The starting design was a 73-residue helical minibinder set against a DUF2199 domain-containing protein from Intrasporangiaceae.

Target: MGSGSPHAWDLASAAQRDAGELTDDVCFLPDADPDRGTSYFLRGEVALPVLDAGDVTSFSWSVWVLLSGESLELLFEHWDDPDRADRVPPVFGLLASELPYEPSTLDLRAVVHTREPGLVPRIEVERTEGEPHPLAREQAEGITWHRVAELNAAVYGELH

Starting design: RPERNFTPEEVDQMNRLLEMLLALLLVALRQKGAPQEAFDYVRRIAERGMSNPNDYPPAAEELKRIYRELVHQ

Here is the predicted structure of the unmutated complex.
């Protein structure tokens, strides 16, 4: 479940998108002000454990994460390395997808975990002290099948 | 080490890297105001690597080399 582009790409001008690139895996979006450089986004997955399914399953959000250019280069260097999951350390990013949560999921602090070739990175939303964001709580603690049904119905309603 | 029989999954992974490197280079070249010949060159390199898996390693290496040179300017 998720968007095919980062939120910032959807809000960008036609001129910014023409200067940028969007693929299934990455998005590069130059700022309208050339002195501010380029934003680098990577597609990943936020997995929510499903606790009451009788077996271990998960509900997954497909998301975009804003990364530094240096972090992106590190990931590209090891992209086809069969041992990349062991060699690439976690990198920081900011969540760049708006999911159906309150408050907004944009700019949530995230950690990007490289997985074996063929899998998108697993995105861990950081938990704060005190009251964590609901997405971070659901990721850390898991959700029920009832919640899965709610999420599926909400997404289906948006498609129609 | 024989490299002649790539699985569809391996080919997909290689092509995805070439597409991502090409995307990165196109943005960088636009920002530098590069001549059209530079765009044509990087597109040809990516296409060559996607057309034949045996050409993937040199294609990927060349695109990475070009990007490193652009960043160090």
């Amino acid at each position: 479940m998720g968007s095919g582009s980062p939120h910032a790409w959807d809000l960008a001008s036609a001129a910014q998108r023409d200067a940028g690139e969007l693929t299934d895996d990455v998005c590069f979006l130059p700022d309208a002000d050339p002195d501010r450089g380029t934003s680098y986004f990577l597609r990943g997955e936020v997995a929510l454990p499903v606790l009451d399914a009788g077996d271990v399953t998960s509900f997954s959000w497909s998301v975009w994460v804003l990364l530094s250019g240096e972090s992106l280069e590190l990931l590209f260097e090891h992209w086809d390395d069969p041992d990349r999951a062991d060699r690439v350390p976690p990198v920081f990013g900011l969540l760049a997808s708006e999911l159906p949560y309150e408050p907004s999921t944009l700019d949530l602090r995230a950690v990007v975990h490289t997985r074996e070739p063929g899998l998108v990175p697993r995105i861990e939303v950081e938990r704060t002290e005190g009251e964590p964001h609901p997405l971070a709580r659901e990721q850390a603690e898991g959700i029920t099948w009832h919640r899965v049904a709610e999420l599926n119905a909400a997404v289906y309603g948006e498609l129609h | 080490r024989p490299e002649r029989n790539f699985t569809p999954e391996e080919v997909d992974q290689m092509n995805r890297l070439l597409e991502m490197l090409l995307a990165l280079l196109l943005v960088a070249l636009r920002q530098k105001g590069a001549p059209q010949e530079a765009f044509d060159y990087v597109r040809r390199i990516a296409e060559r690597g996607m057309s034949n898996p045996n050409d993937y390693p040199p294609a990927a290496e060349e695109l990475k080399r070009i990007y490193r040179e652009l960043v160090h300017q």

The binder's first helix supplied most of the interface. Its L17, M20, L21 and L24 lay across an aromatic surface formed by target F28, Y40, F76 and W79, flanked by salt bridges from binder R16 and R30 to target D25 and E21. From the third helix, Y56 and Y67 hydrogen-bonded to target D80 and E73. All structures were predicted, and each effect came from comparing computed interfaces rather than from measurement.

## Trial 1: Y67L

Leucine replaced binder Y67, which leaned against and hydrogen-bonded to target E73. Predicted binding was much weaker, and the starting design remained the current lead. L67 only grazed target F76, while binder Q13 lost its hydrogen bonds to the backbone of target W79 and G118. Leucine was probably too short to reach E73.

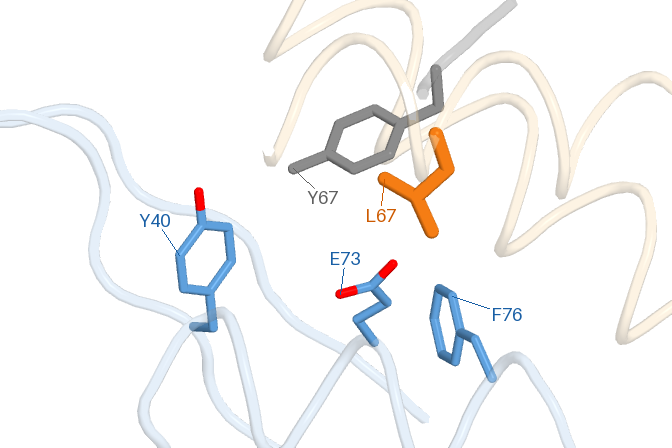
Binder Y67L, with the old side chain in gray, the new one in orange, and target Y40, E73 and F76 in blue. Only one of the repeated predictions is pictured each time, with dashes for its possible hydrogen bonds; the text follows the consensus of the predictions, so the two can differ.

## Trial 2: N52D

N52D placed a negative charge at a binder loop position with no lasting target contact. The predicted effect was positive, and the substitution was kept. D52 did not engage the target either, so the contacts leave the gain unexplained.

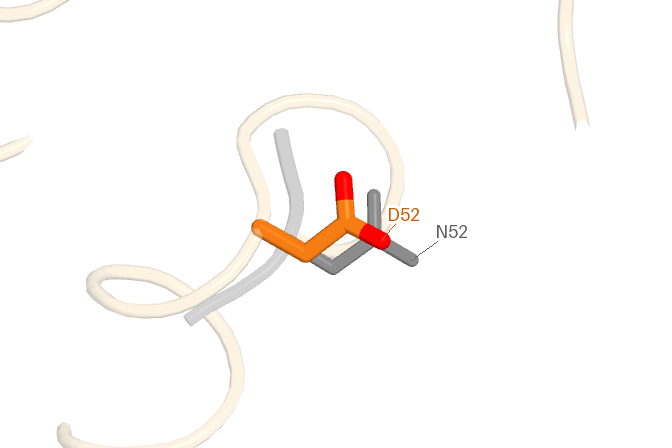
Binder N52D, with no target residue near enough to show.

## Trial 3: R68N

In the third helix, binder R68, which just brushed target E77, became asparagine. This was computed to be strongly unfavorable and was dropped. N68 made no persistent contact. Lost attraction to the acidic target surface may have contributed, though so slight a contact hardly explains the size of the effect.

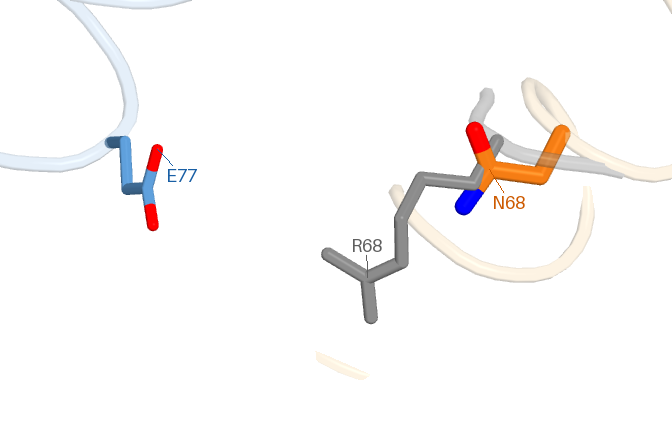
Binder R68N beside target E77.

## Trial 4: L17F

L17F enlarged a first-helix residue that, in the current lead, rested against target W79. The substitution was predicted to stabilize the complex greatly and was carried forward. F17 met both F76 and W79 of the target, and binder L24 gained contact with target L72. A broad nonpolar ring probably covered this aromatic patch more fully than leucine.

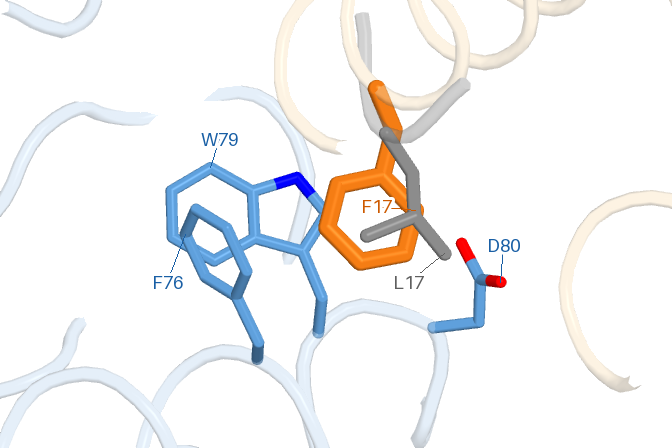
Binder L17F with target F76, W79 and D80.

## Trial 5: Y67M and V71M

Methionines replaced binder Y67, which lay against target E73, and V71, which scarcely reached it. Predicted binding was stronger, and both entered the current lead. M67 contacted target E73 and F76, while M71 reached target Y40, G69 and E73. Binder F17 and K64 gained contacts with target D80 and E77, respectively, although binder Q31 lost its hydrogen bond to target T38. Long, flexible side chains may have fitted the target helix better, but neither substitution can be credited alone.

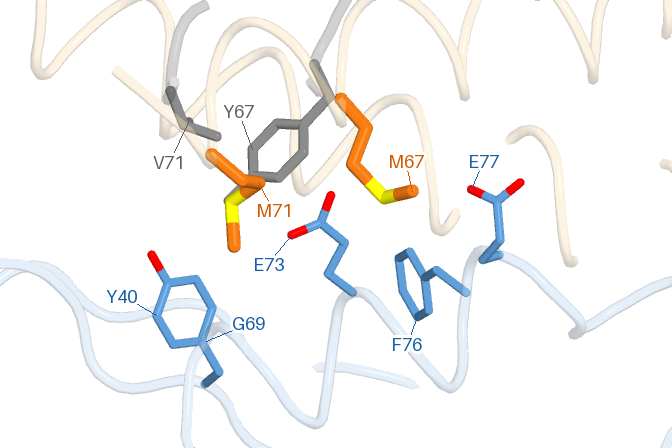
Binder Y67M and V71M with target Y40, G69, E73, F76 and E77.

## Trial 6: R30K

Lysine took the place of binder R30, which formed a salt bridge with target E21 and hydrogen-bonded to the backbone of target A19 and G20. The predicted effect was about neutral, and arginine stayed. K30 lost those bonds but remained against A19 and hydrogen-bonded to the backbone of target D18, which may have compensated.

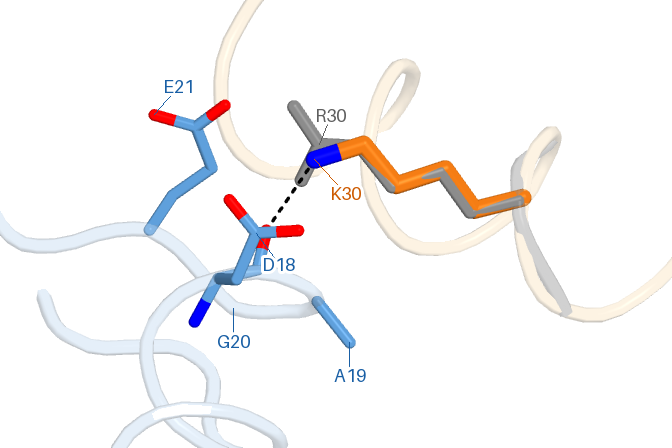
Binder R30K with target D18, A19, G20 and E21.

## Trial 7: A23T

Binder A23, tucked against target E21 and F28, became threonine. The change was predicted to destabilize the complex and was set aside. The threonine kept E21 but lost F28. Binder M20 and L24 now touched the target's own T23, and binder R16 lost its salt bridge to target D25. The branched, more polar side chain seemingly shifted how the first helix sat.

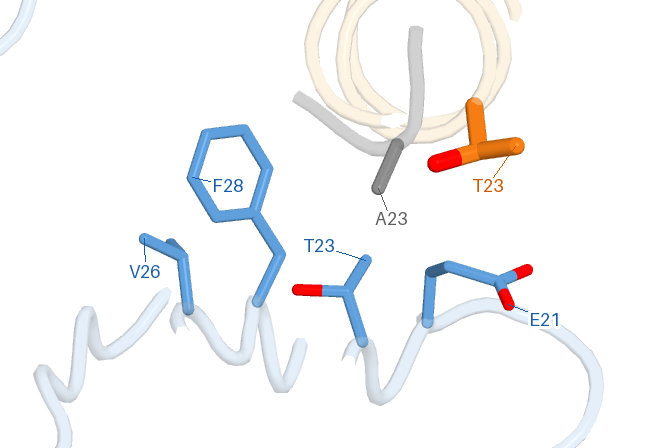
Binder A23T with target E21, T23, V26 and F28.

## Trial 8: F17N

F17N put a small amide in place of the binder ring that contacted target F76, W79 and D80. Predicted binding was far weaker, so phenylalanine was retained. The variant could not be placed reliably on the target, leaving its contacts unknown. Asparagine presumably offered too little nonpolar surface for the aromatic patch.

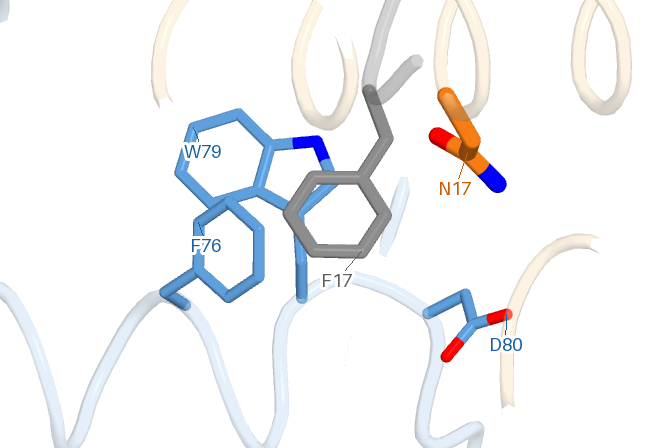
Binder F17N with target F76, W79 and D80.

## Trial 9: L21H

Histidine replaced binder L21, a first-helix residue in only marginal contact with target F76. The predicted effect was strongly negative, and the current lead stood. No trustworthy bound arrangement emerged. A polar ring may have been poorly tolerated beside the hydrophobic patch, or may have disturbed the binder's own packing.

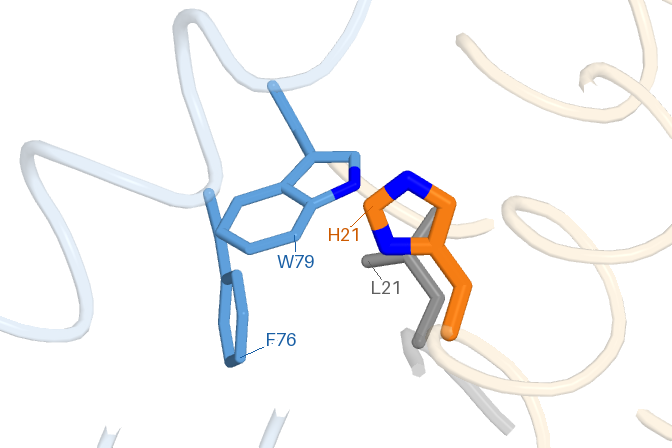
Binder L21H with target F76 and W79.

## Trial 10: F17Y and M67L

F17Y added a hydroxyl to the binder ring facing target F76, W79 and D80, while M67L shortened the side chain against target E73 and F76. Together they were computed to be highly unfavorable, and neither was kept. Y17 still met W79 and D80 but traded its packing against F76 for a hydrogen bond to that residue's backbone. L67 merely skimmed F76. Since leucine at position 67 had already fared badly, the tyrosine's share of the loss is uncertain.

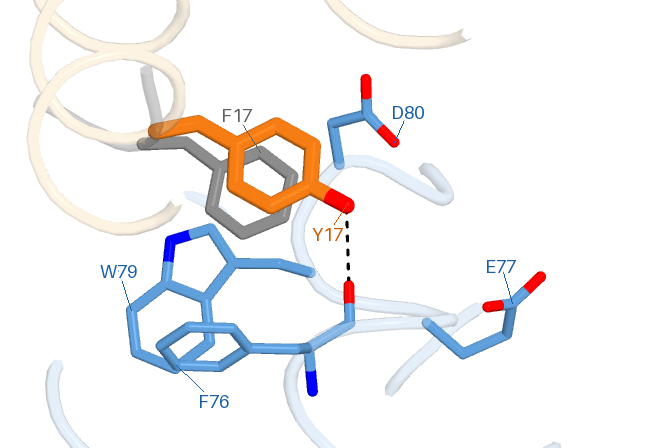
Binder F17Y with target F76, E77, W79 and D80.

## Trial 11: F17R

Binder F17, still seated against target F76, W79 and D80, was next exchanged for arginine. This was predicted to destabilize the complex severely and was discarded. The modelled placement was too uncertain to assign contacts. Despite the nearby acidic D80, a flexible charged chain was probably a poor match for the target's rings.

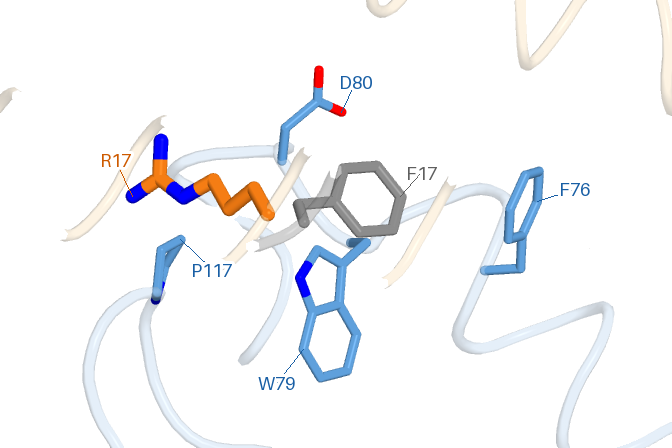
Binder F17R with target F76, W79, D80 and P117.

## Trial 12: M71Y

M71Y introduced a ring where the binder's methionine touched target Y40, G69 and E73. Predicted binding was weaker, and methionine stayed. Y71 contacted and hydrogen-bonded to Y40 but gave up G69 and E73. The new bond apparently did not repay the loss of a flexible fit against the target helix.

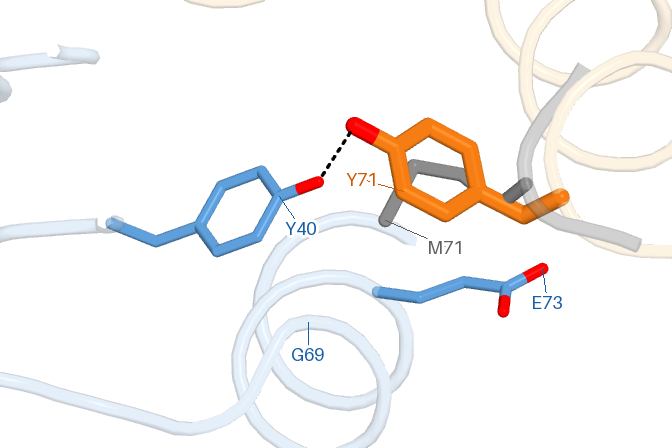
Binder M71Y with target Y40, G69 and E73.

## Trial 13: M20P

Proline replaced binder M20, which spanned target D25, V26, F76 and W79. The predicted effect was negative, leaving the current lead unchanged. P20 reached only V26. Besides losing the aromatic contacts, proline may have strained the first helix, because it cannot donate a backbone hydrogen bond.

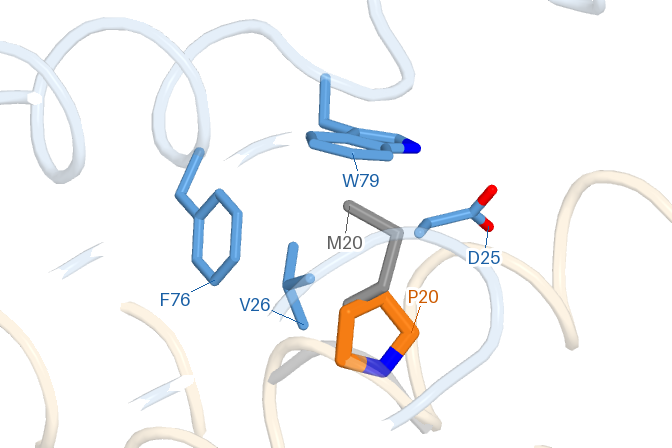
Binder M20P with target D25, V26, F76 and W79.

## Trial 14: L26K

Binder L26, lightly touching target E21 from the first helix, became lysine. Predicted binding was essentially unchanged, and the substitution was not adopted. K26 lay against E21 and formed a salt bridge with it. Such pairs often gain little over contact with water, which may explain the result.

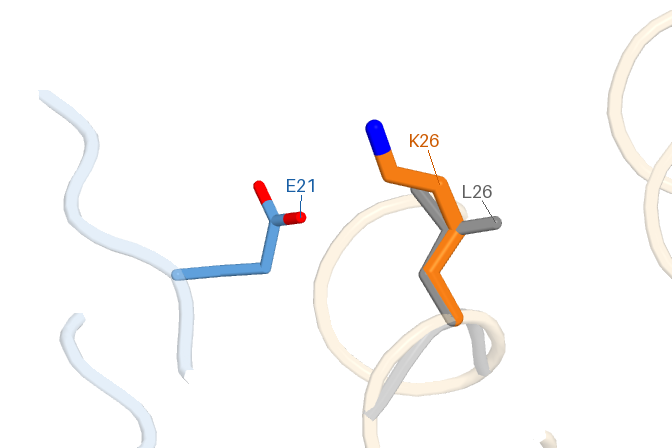
Binder L26K beside target E21.

## Trial 15: M20L and V27G

M20L altered the binder's contact with target D25, V26, F76 and W79, while V27G removed a side chain lying against target G20, E21, F28 and P30. The pair was computed to be unfavorable and was rejected. L20 kept most of methionine's partners, exchanging target D25 for T23, whereas G27 held none of valine's. Lost packing and glycine's poor helix propensity are plausible causes, though neither substitution was tested alone.

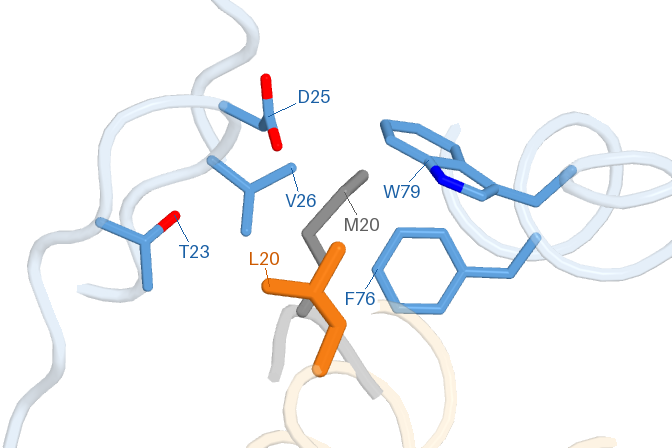
Binder M20L with target T23, D25, V26, F76 and W79.

## Trial 16: H72R

Near the binder's C-terminus, arginine replaced H72, which touched and hydrogen-bonded to target E73. The change was computed to be roughly neutral, and histidine remained. R72 had no stable target contact, suggesting that the histidine's bond contributed little.

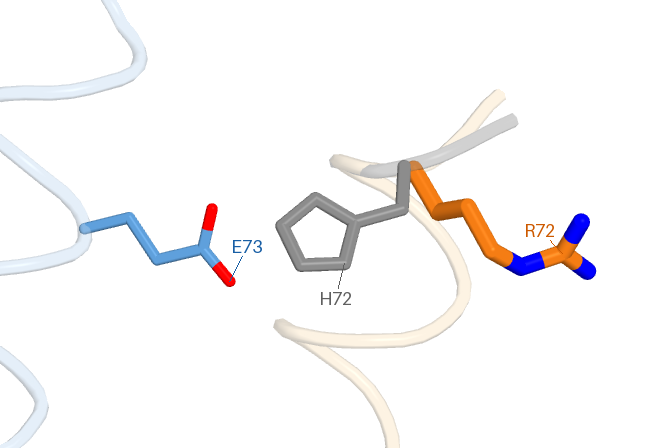
Binder H72R beside target E73.

## The best design and the target's preferences

The best design was that of trial 5, carrying L17F, N52D, Y67M and V71M. Its interface was modelled with confidence, and its predicted binding was much stronger than the starting design's.

Final design: RPERNFTPEEVDQMNRFLEMLLALLLVALRQKGAPQEAFDYVRRIAERGMSDPNDYPPAAEELKRIMRELMHQ

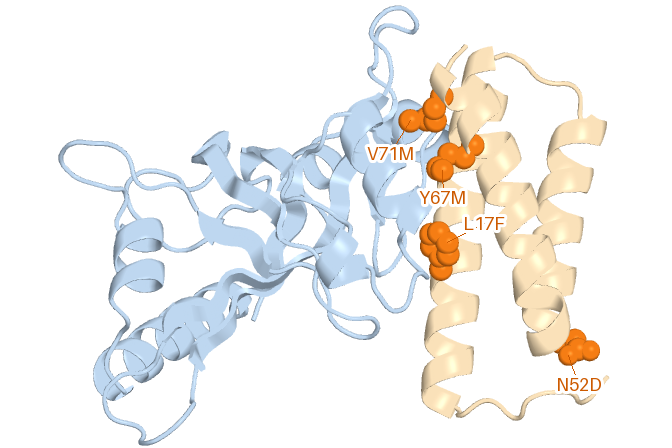
The final complex, with the target in pale blue, the binder in pale orange, and side chains that differ from the start as orange spheres.

The predictions favored a hydrophobic first-helix face over the target's aromatic surface. On the binder, that meant phenylalanine at 17 against target F76 and W79, methionine at 20, leucine at 21 and a small alanine at 23. Binder L24 and V27 extended this face, though neither was varied alone. On the third helix, the predictions favored flexible methionines at 67 and 71, taken together, and arginine at 68 near target E77. Aspartate was preferred at loop position 52, for reasons that remained unclear.

By the same predictions, the choices to avoid were asparagine or arginine at 17, proline at 20, histidine at 21, threonine at 23, leucine at 67, asparagine at 68, tyrosine at 71 and possibly glycine at 27. Rearranging polar contacts at binder positions 26, 30 and 72 made little computed difference, so close nonpolar fit appeared to matter more than an extra bond at the rim.